# Tuning an antibody Fv against a bacterial MaoC family dehydratase

Target, a bacterial MaoC family dehydratase: MDLYAVGDHAEFAKTVTDFDVYGFAGIVGDFYGVHVNEEYAKKTRFERRIAQGALSVGFLATVMGYMAAKAPNPGAVSYRYDITFTAPVYMGDTVTARLVLERKDEERNTCVFAASVTNQDGKVVAQGQTYLKVL

Starting antibody Fv: VH: EVQLVQSGAEVKKPGSSVKVSCKASGGTFGYSPISWVRQAPGQGLEWMGGIDLYTDTTNYAQKFQGRVTITADESTSTAYMELSSLRSEDTAVYYCARRPPNPAKLHIWGQGTLVTVSS VL: NFMLTQPHSVSESPGKTVTISCTRSSGSIGVKAVYWYQQRPGSAPTTVIYRNNKRPSGVPDRFSGSIDSSSNSASLTISGLKTEDEADYYCQSHDSSTNGLVFGGGTKLTVL

Predicted complex (target, then binder):
Amino acid sequence: MDLYAVGDHAEFAKTVTDFDVYGFAGIVGDFYGVHVNEEYAKKTRFERRIAQGALSVGFLATVMGYMAAKAPNPGAVSYRYDITFTAPVYMGDTVTARLVLERKDEERNTCVFAASVTNQDGKVVAQGQTYLKVL
Amino acid sequence: EVQLVQSGAEVKKPGSSVKVSCKASGGTFGYSPISWVRQAPGQGLEWMGGIDLYTDTTNYAQKFQGRVTITADESTSTAYMELSSLRSEDTAVYYCARRPPNPAKLHIWGQGTLVTVSS
Amino acid sequence: NFMLTQPHSVSESPGKTVTISCTRSSGSIGVKAVYWYQQRPGSAPTTVIYRNNKRPSGVPDRFSGSIDSSSNSASLTISGLKTEDEADYYCQSHDSSTNGLVFGGGTKLTVL
């Protein structure tokens, strides 16, 4: 816990491609038409294919890995993601996943991070909290 | 292609309110945010606020907080901006604008609504 | 909570090149995408550059956008200047703190 300070932060940015979305569909089985079928997605309120919401949580998990790597033996594990999706993510969007340590729960040896995912226009597409337990 | 059609010009007295409409024609708003921007005569563009149709939330520029109300009726594909306690300096052209999800497409702007405030 | 500063006016002759600057007061320019709008008198604005340096369909390739990190500014460059380019030009970026839009003050381009 001593290696973590309130205000510690990290981020990861990536352009979301068809490869990411179709690859994620193949891994997790999420082939819902709005993600993988452009003719279906055109008829929805999204107007185009969108990425799975869980893909953005995956980008936050990358940043959680950066935070976990700071922990001394035996390490740290994430145990909770509490995320709200606030805008769709389209193919070609560049998103930045960011964590900022907002408090330490010493009783549970847990770091609580403010989490956000923003797009290239500064729009928040996902936000909430993530929880990292220091072992 | 979706066009934004705004209500007609209005002449208002100081202290009254105005409500400008912005209707999507040839489609719907989808989940695109709708922004309201005004331009006083001879002046630049000024953001007033917007509505996010994905979360159903509004954001207002601090200058207009308490005087502006932005709403949308998704069944009629119409957004509204109401400005209260009008003053002569509120004389301006009021625009609505929408960013379509396709990044290669233009920001779509309404034709503008002239609101004249005179005593 | 930042400002975008543009020159009030620029002028240049037909056939020449003009560059309009847009300087950001705090935070890094171009990390949040910069848009450029053209507004002719009596008309609504139209987009000429999106996402820093991209042209919408129908915008001539003589319009270009760029980012200069060292001066923390964006630029709109119009080459082969035509009299029809005479207009007001605005830069715009998103402000995450208000979830709103910030416009530059506008630049009047005169083609003489």
């Amino acid at each position: 816990m001593d290696l973590y300070a309130v205000g510690d932060h990290a981020e990861f940015a990536k352009t979301v491609t068809d490869f990411d979305v179709y690859g994620f569909a193949g891994i997790v089985g999420d082939f819902y038409g709005v993600h993988v079928n452009e003719e279906y997605a055109k008829k929805t309120r999204f107007e185009r294919r969108i990425a799975q919401g869980a893909l953005s949580v995956g980008f936050l998990a990358t940043v959680m890995g950066y935070m976990a790597a700071k922990a001394p033996n035996p390490g740290a594990v994430s145990y909770r993601y509490d995320i709200t999706f606030t805008a769709p993510v389209y193919m070609g969007d560049t998103v930045t996943a960011r964590l900022v340590l907002e408090r330490k729960d010493e009783e549970r040896n847990t770091c609580v991070f403010a989490a956000s995912v923003t797009n290239q226009d500064g729009k928040v597409v996902a936000q909430g909290q993530t929880y990292l337990k220091v072992l | 292609e979706v066009q934004l059609v705004q209500s007609g010009a209005e002449v208002k007295k100081p202290g009254s309110s105005v409500k400008v409409s912005c209707k999507a024609s040839g489609g719907t708003f989808g989940y695109s945010p709708i922004s309201w921007v005004r331009q006083a005569p001879g002046q630049g563009l000024e953001w007033m606020g917007g509505i996010d149709l994905y979360t159903d939330t509004t954001n207002y520029a601090q200058k207009f907080q308490g005087r502006v109300t932005i709403t949308a009726d998704e069944s009629t594909s119409t957004a509204y901006m109401e400005l209260s306690s009008l003053r002569s300096e509120d004389t301006a052209v009021y625009y609505c604008a929408r960013r379509p999800p396709n990044p290669a497409k233009l920001h779509i702007w309404g034709q503008g609504t002239l609101v004249t405030v005179s005593s | 909570n930042f400002m975008l500063t543009q020159p009030h006016s620029v002028s240049e002759s037909p056939g020449k090149t003009v560059t309009i600057s847009c300087t950001r007061s705090s935070g890094s320019i171009g990390v949040k995408a910069v848009y450029w709008y053209q507004q002719r008198p009596g008309s609504a604005p139209t987009t000429v550059i999106y996402r820093n340096n991209k042209r919408p369909s129908g915008v001539p390739d003589r319009f270009s956008g760029s980012i200069d990190s060292s001066s923390n500014s964006a630029s709109l460059t119009i080459s082969g200047l035509k009299t029809e380019d005479e207009a007001d030009y605005y830069c715009q970026s998103h402000d995450s703190s208000t979830n709103g839009l910030v416009f530059g003050g506008g630049t009047k381009l005169t083609v003489l």

All structures and binding changes here were computed, not measured. Residues are numbered sequentially along each chain, not by an antibody convention.

The site consisted of target loops and neighbouring strand residues. The heavy chain covered target R45 to R48, T86 to P88 and Y90, and formed salt bridges with target D121 and K123. The light chain met target D93 and the loop from Q120 to G122. Each mutant was built from, and compared with, the best design so far, called the incumbent.

## 1. Heavy-chain Y54M

On this prediction, heavy-chain Y54M would make binding weaker. In CDR-H2, the tyrosine had rested against target F46, T86, A87 and P88, whereas the mutant could not be placed reliably. A flexible methionine probably covered this largely nonpolar patch less well than a flat ring. The starting design remained the incumbent.

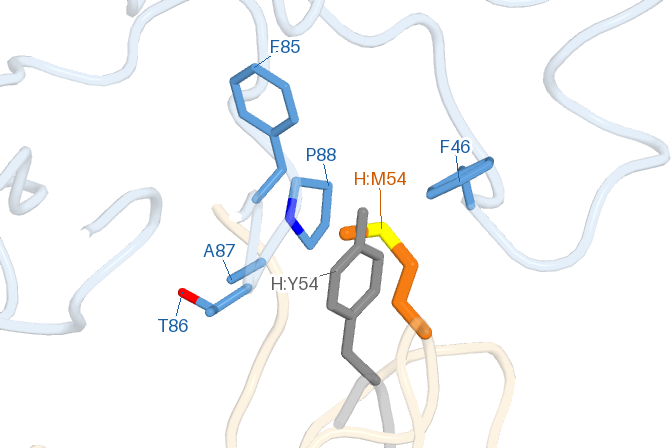
Heavy-chain Y54M beside target F46 and F85 to P88, with the old side chain gray, the new one orange and target residues blue. Dashes in these pictures mark polar contacts in a single prediction; the discussion ignores those that don't recur across predictions.

## 2. Heavy-chain F29L and light-chain H94F

Between the incumbent and the mutant carrying heavy-chain F29L and light-chain H94F, the better predicted binder was the incumbent. Heavy-chain F29 in CDR-H1 had only grazed target E47. Light-chain H94 in CDR-L3 had lain against target D121 and G122, hydrogen-bonding to the latter's backbone. No dependable binding arrangement emerged, and either mutation could have been responsible.

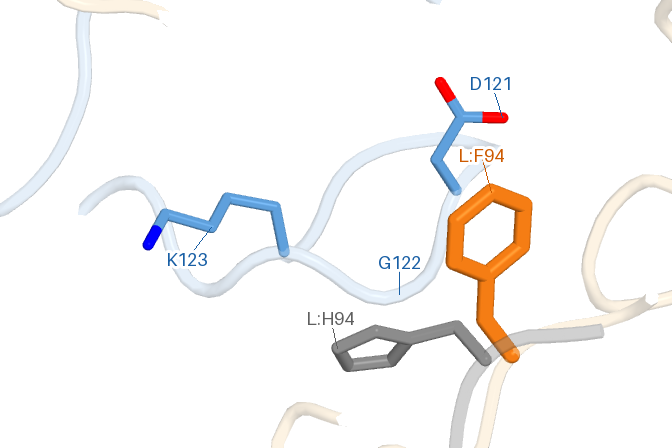
Light-chain H94F with target D121, G122 and K123.

## 3. Heavy-chain Y31D

Heavy-chain Y31D was evaluated for its effect on binding, and the computed verdict was unfavorable. The CDR-H1 tyrosine had leaned on target R45 and F46, but the mutant's position was uncertain. Although aspartate can pair with arginine, it probably offered too little surface to replace the ring. Tyrosine stayed.

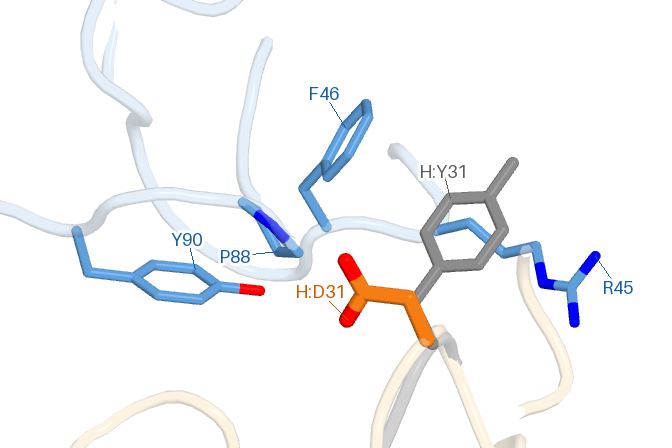
Heavy-chain Y31D, overlaid on the incumbent's pose, with target R45, F46, P88 and Y90.

## 4. Light-chain R51T

The predicted affinity of light-chain R51T came out behind the incumbent's. This CDR-L2 arginine had formed a salt bridge with target D93 and touched target Q120. The mutant gave no trustworthy complex, but a short, neutral threonine could not supply that charge pair, a plausible reason for the decline. It was discarded.

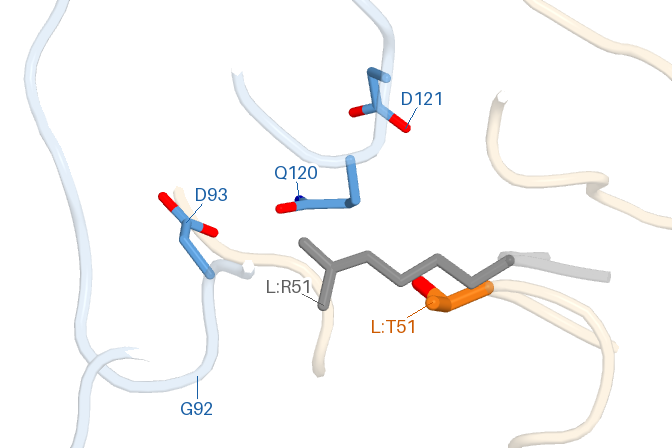
Light-chain R51T with target G92, D93, Q120 and D121.

## 5. Light-chain V31R and H94L

With light-chain V31R and H94L, the Fv was predicted to engage the target more strongly than the incumbent did. In CDR-L1, a valine that brushed target Q120 became an arginine that formed a salt bridge with target E11. Light-chain L94 gave up histidine's hydrogen bond but extended its packing from target D121 and G122 to K123. Heavy-chain P101 also gained packing against target R48. Charge pairing, a better fit or both may have helped, and this mutant became the incumbent.

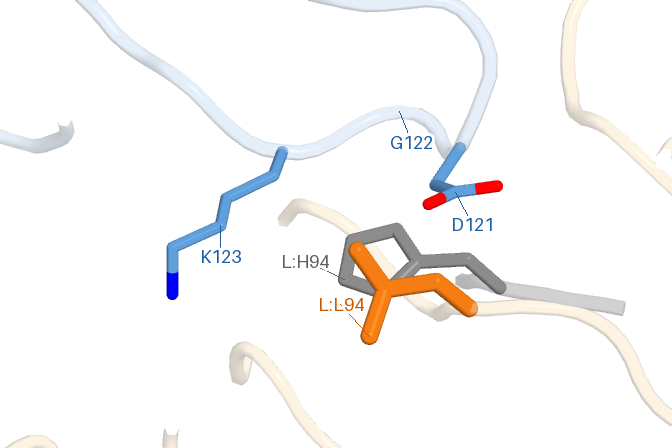
Light-chain H94L with target D121, G122 and K123.

## 6. Heavy-chain Y31S and T55W

With heavy-chain Y31S and T55W, the modelled grip was far looser than before. Heavy-chain Y31 had contacted target R45 and F46, sharing a backbone hydrogen bond with the former, while T55 in CDR-H2 had touched target T86. The mutant's contacts could not be assigned. Serine may have left a gap, or tryptophan may have crowded the strand. Neither was kept.

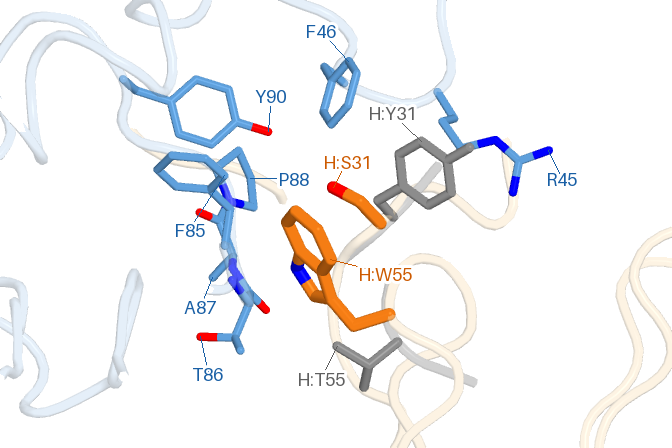
Heavy-chain Y31S and T55W with target R45, F46, F85 to P88 and Y90.

## 7. Heavy-chain G30F and light-chain L94D

By this calculation, heavy-chain G30F with light-chain L94D would make binding much weaker. The CDR-H1 glycine's backbone had hydrogen-bonded to target R45, and the leucine had covered target D121 to K123. Without a reliable structure, the causes remained conjecture: phenylalanine might have distorted its loop, and aspartate might have repelled target D121. The incumbent stood.

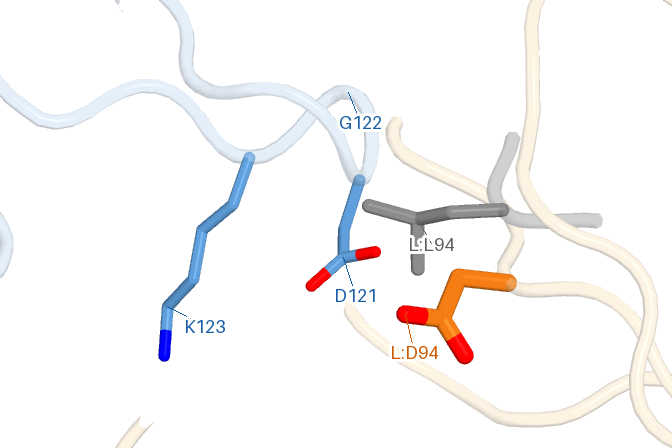
Light-chain L94D with target D121, G122 and K123.

## 8. Heavy-chain T55Y and light-chain A33E

Of the incumbent and the mutant with heavy-chain T55Y and light-chain A33E, the better predicted binder was the incumbent, by far. The threonine had touched target T86. The CDR-L1 alanine had sat against target D121 and shared a backbone hydrogen bond with target Q120. The mutant found no convincing placement. Extra bulk at the strand or negative charge beside target D121 could each have contributed.

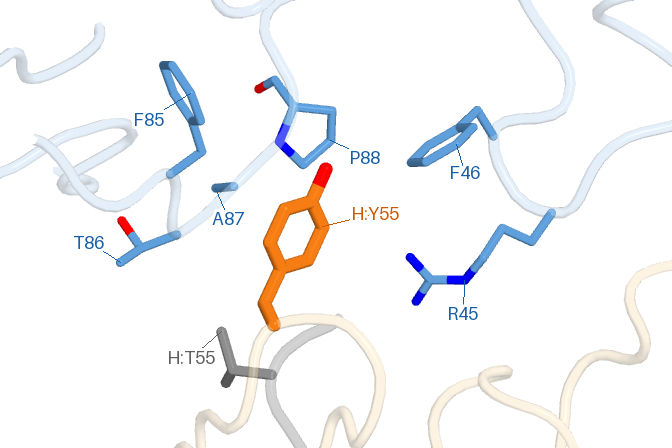
Heavy-chain T55Y with target R45, F46 and F85 to P88.

## 9. Light-chain A33S

For light-chain A33S, the computed effect on binding was favorable. Serine preserved alanine's contacts and added hydrogen bonds to target D121 and the backbone of target Q120. Neighbouring light-chain K32 also settled against target D121. A small, neutral hydroxyl apparently suited this polar loop, and the mutant became the incumbent.

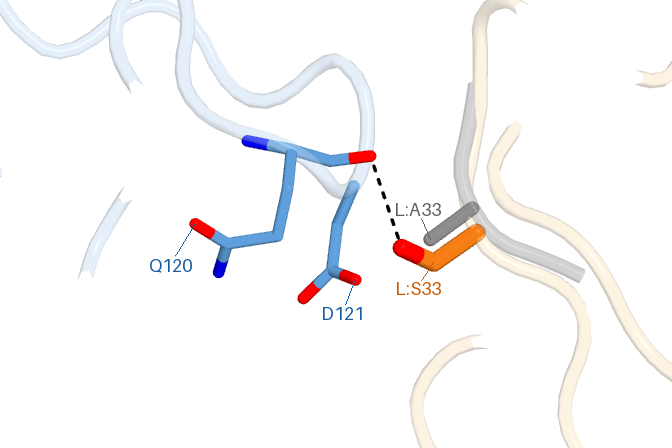
Light-chain A33S with target Q120 and D121.

## 10. Heavy-chain L53D

The expected affinity of heavy-chain L53D fell far behind the incumbent's. This CDR-H2 leucine had made only glancing contact with target R45, and the mutant could not be positioned with confidence, so contacts did not explain the large drop. Leucine, which was retained, may have supported the shape of the binding loops.

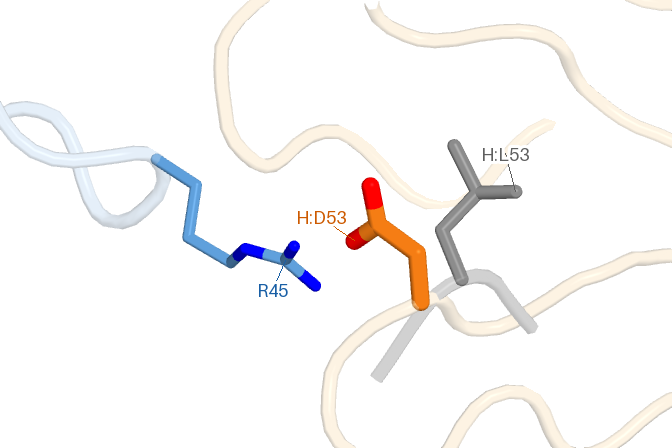
Heavy-chain L53D with target R45.

## 11. Light-chain R31K

The light-chain R31K mutant was predicted to engage the target about as strongly as the incumbent did. Arginine's salt bridge with target E11 gave way to faint contacts with target E11 and Q120, and light-chain S33 lost its hydrogen bond to target D121. Neither bond therefore seemed essential. The incumbent was unchanged.

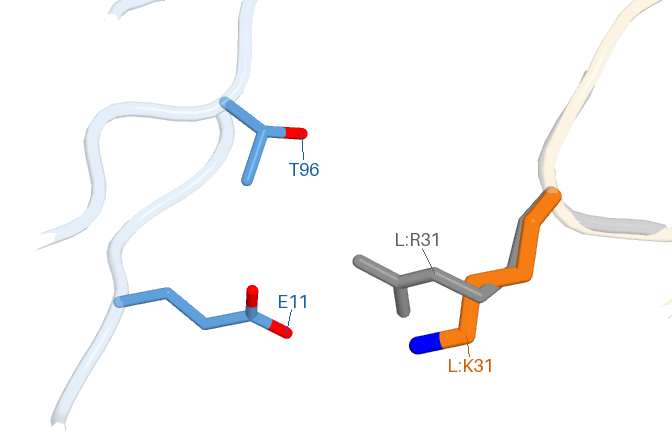
Light-chain R31K with target E11 and T96.

## 12. Light-chain K32A

With light-chain K32A, the modelled grip was tighter than before. The CDR-L1 lysine had pressed against target D121 and G122, whereas alanine merely skimmed target Q120 to G122. Added contact could not explain the gain, but removing a long, flexible side chain may have eased the fit between the loops. This mutant became the incumbent.

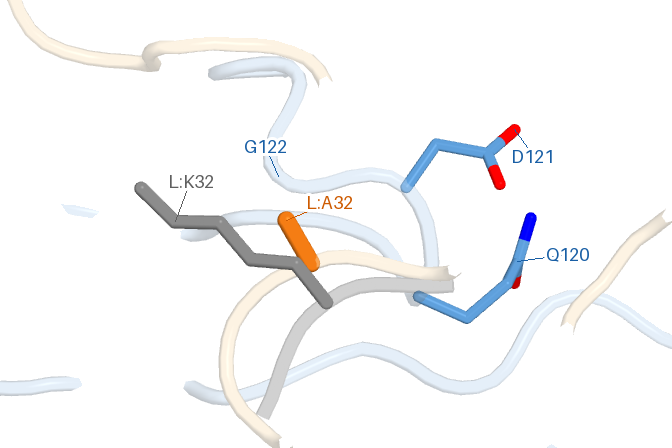
Light-chain K32A with target Q120, D121 and G122.

## 13. Heavy-chain Y31V and R98E

Together, heavy-chain Y31V and R98E were predicted to weaken binding. Valine still lay against target R45 and F46 but lacked the backbone hydrogen bond. In CDR-H3, glutamate lost arginine's salt bridge with target E47 and found no lasting partner.

The changes spread further. Salt bridges from heavy-chain E74 to target R45 and from light-chain R51 to target D93 disappeared, as did heavy-chain P101's contact with target E47. Heavy-chain N102, P103 and K105 gained contacts with target R48, Y90 and E47 respectively, the last a salt bridge. Charge repulsion may have shifted CDR-H3, though the mutations' effects could not be separated. Both were dropped.

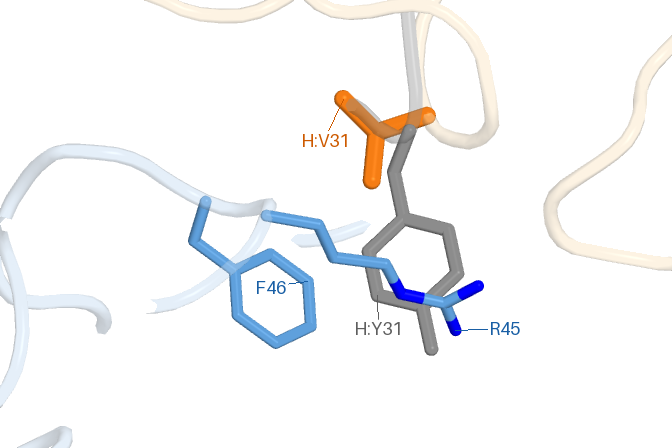
Heavy-chain Y31V with target R45 and F46.

## 14. Light-chain A32H

Between the incumbent and light-chain A32H, the better predicted binder was the incumbent. Histidine restored packing against target D121 and G122, which alanine had scarcely reached. Since lysine and histidine both touched more yet ranked below alanine, this position seemed to prefer a small side chain.

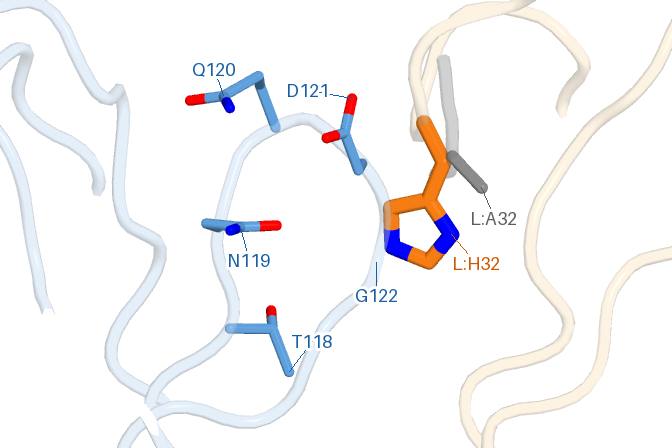
Light-chain A32H with target T118 to G122.

## 15. Light-chain R31A

The computed effect of light-chain R31A on binding was neutral. In this incumbent, the arginine no longer paired with target E11 and only brushed target Q120 and G122, as did alanine. The side chain appeared to matter little, hinting that light-chain H94L drove their earlier joint gain, although it was never tested alone. The incumbent stayed.

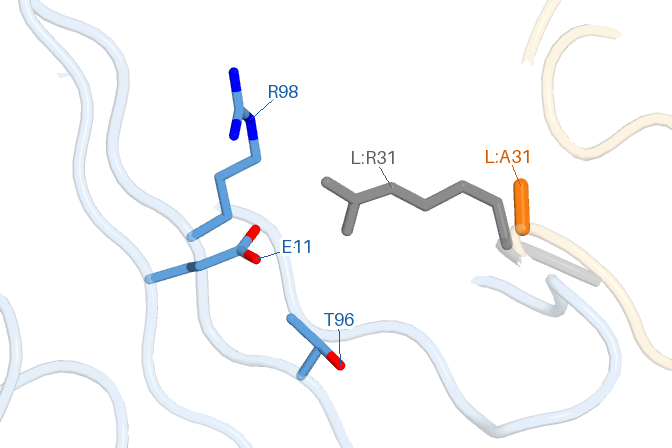
Light-chain R31A with target E11, T96 and R98.

## 16. Heavy-chain P33G and L53E

With heavy-chain P33G and L53E, predicted affinity came out behind the incumbent's. The CDR-H1 proline's marginal contact with target K123 vanished, while glutamate, like leucine, hardly reached target R45. Heavy-chain G30 and Y31 lost their backbone hydrogen bonds to that arginine, and Y31 no longer rested on it. Added flexibility or a charge replacing leucine may have unsettled CDR-H1. Neither mutation was kept.

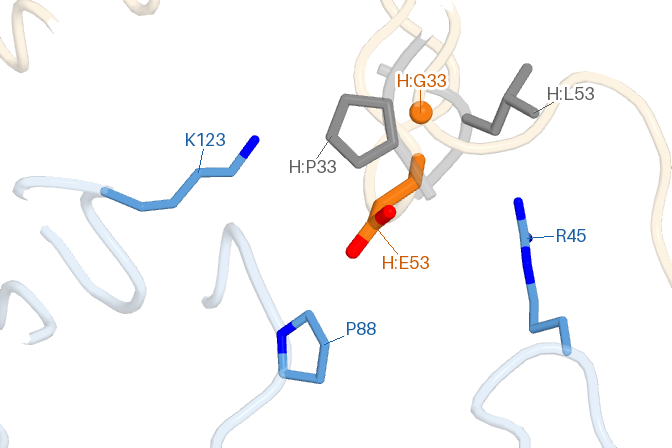
Heavy-chain P33G and L53E with target R45, P88 and K123.

## The final design and what the target wants

The best design overall carried light-chain V31R, K32A, A33S and H94L. Its predicted binding was far better than the starting design's, with moderate confidence in the modelled interface.

Final sequence: VH: EVQLVQSGAEVKKPGSSVKVSCKASGGTFGYSPISWVRQAPGQGLEWMGGIDLYTDTTNYAQKFQGRVTITADESTSTAYMELSSLRSEDTAVYYCARRPPNPAKLHIWGQGTLVTVSS VL: NFMLTQPHSVSESPGKTVTISCTRSSGSIGRASVYWYQQRPGSAPTTVIYRNNKRPSGVPDRFSGSIDSSSNSASLTISGLKTEDEADYYCQSLDSSTNGLVFGGGTKLTVL

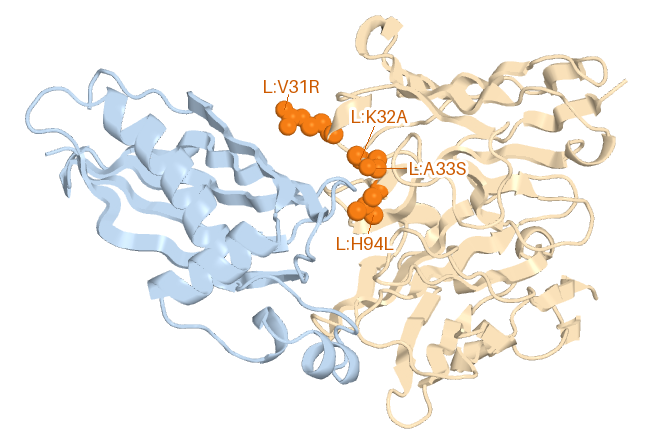
The whole final complex, with the target pale blue, the binder pale orange and side chains that differ from the start as orange spheres.

On the heavy chain, the predictions favored aromatic Y31 and Y54 against the target surface around R45, F46 and P88, with nonpolar L53 alongside. The best design also kept heavy-chain G30, T55 and P101 in contact, and paired heavy-chain D52, E74, R98 and R99 with target K123, R45, E47 and D121 respectively.

On the light chain, they favored R51 opposite target D93 and a close fit around target Q120 to K123: small A32, hydrogen-bonding S33 and probably aliphatic L94, beside the unaltered Y35. Light-chain position 31 accepted arginine, lysine or alanine.

The predictions argued against bulk at light-chain 32, acid at heavy-chain 53 and loss of the heavy-chain tyrosines at 31 and 54. Large rings at heavy-chain 30 or 55, and acids facing target E47 or D121, also looked unfavorable, though that evidence came only from paired mutations.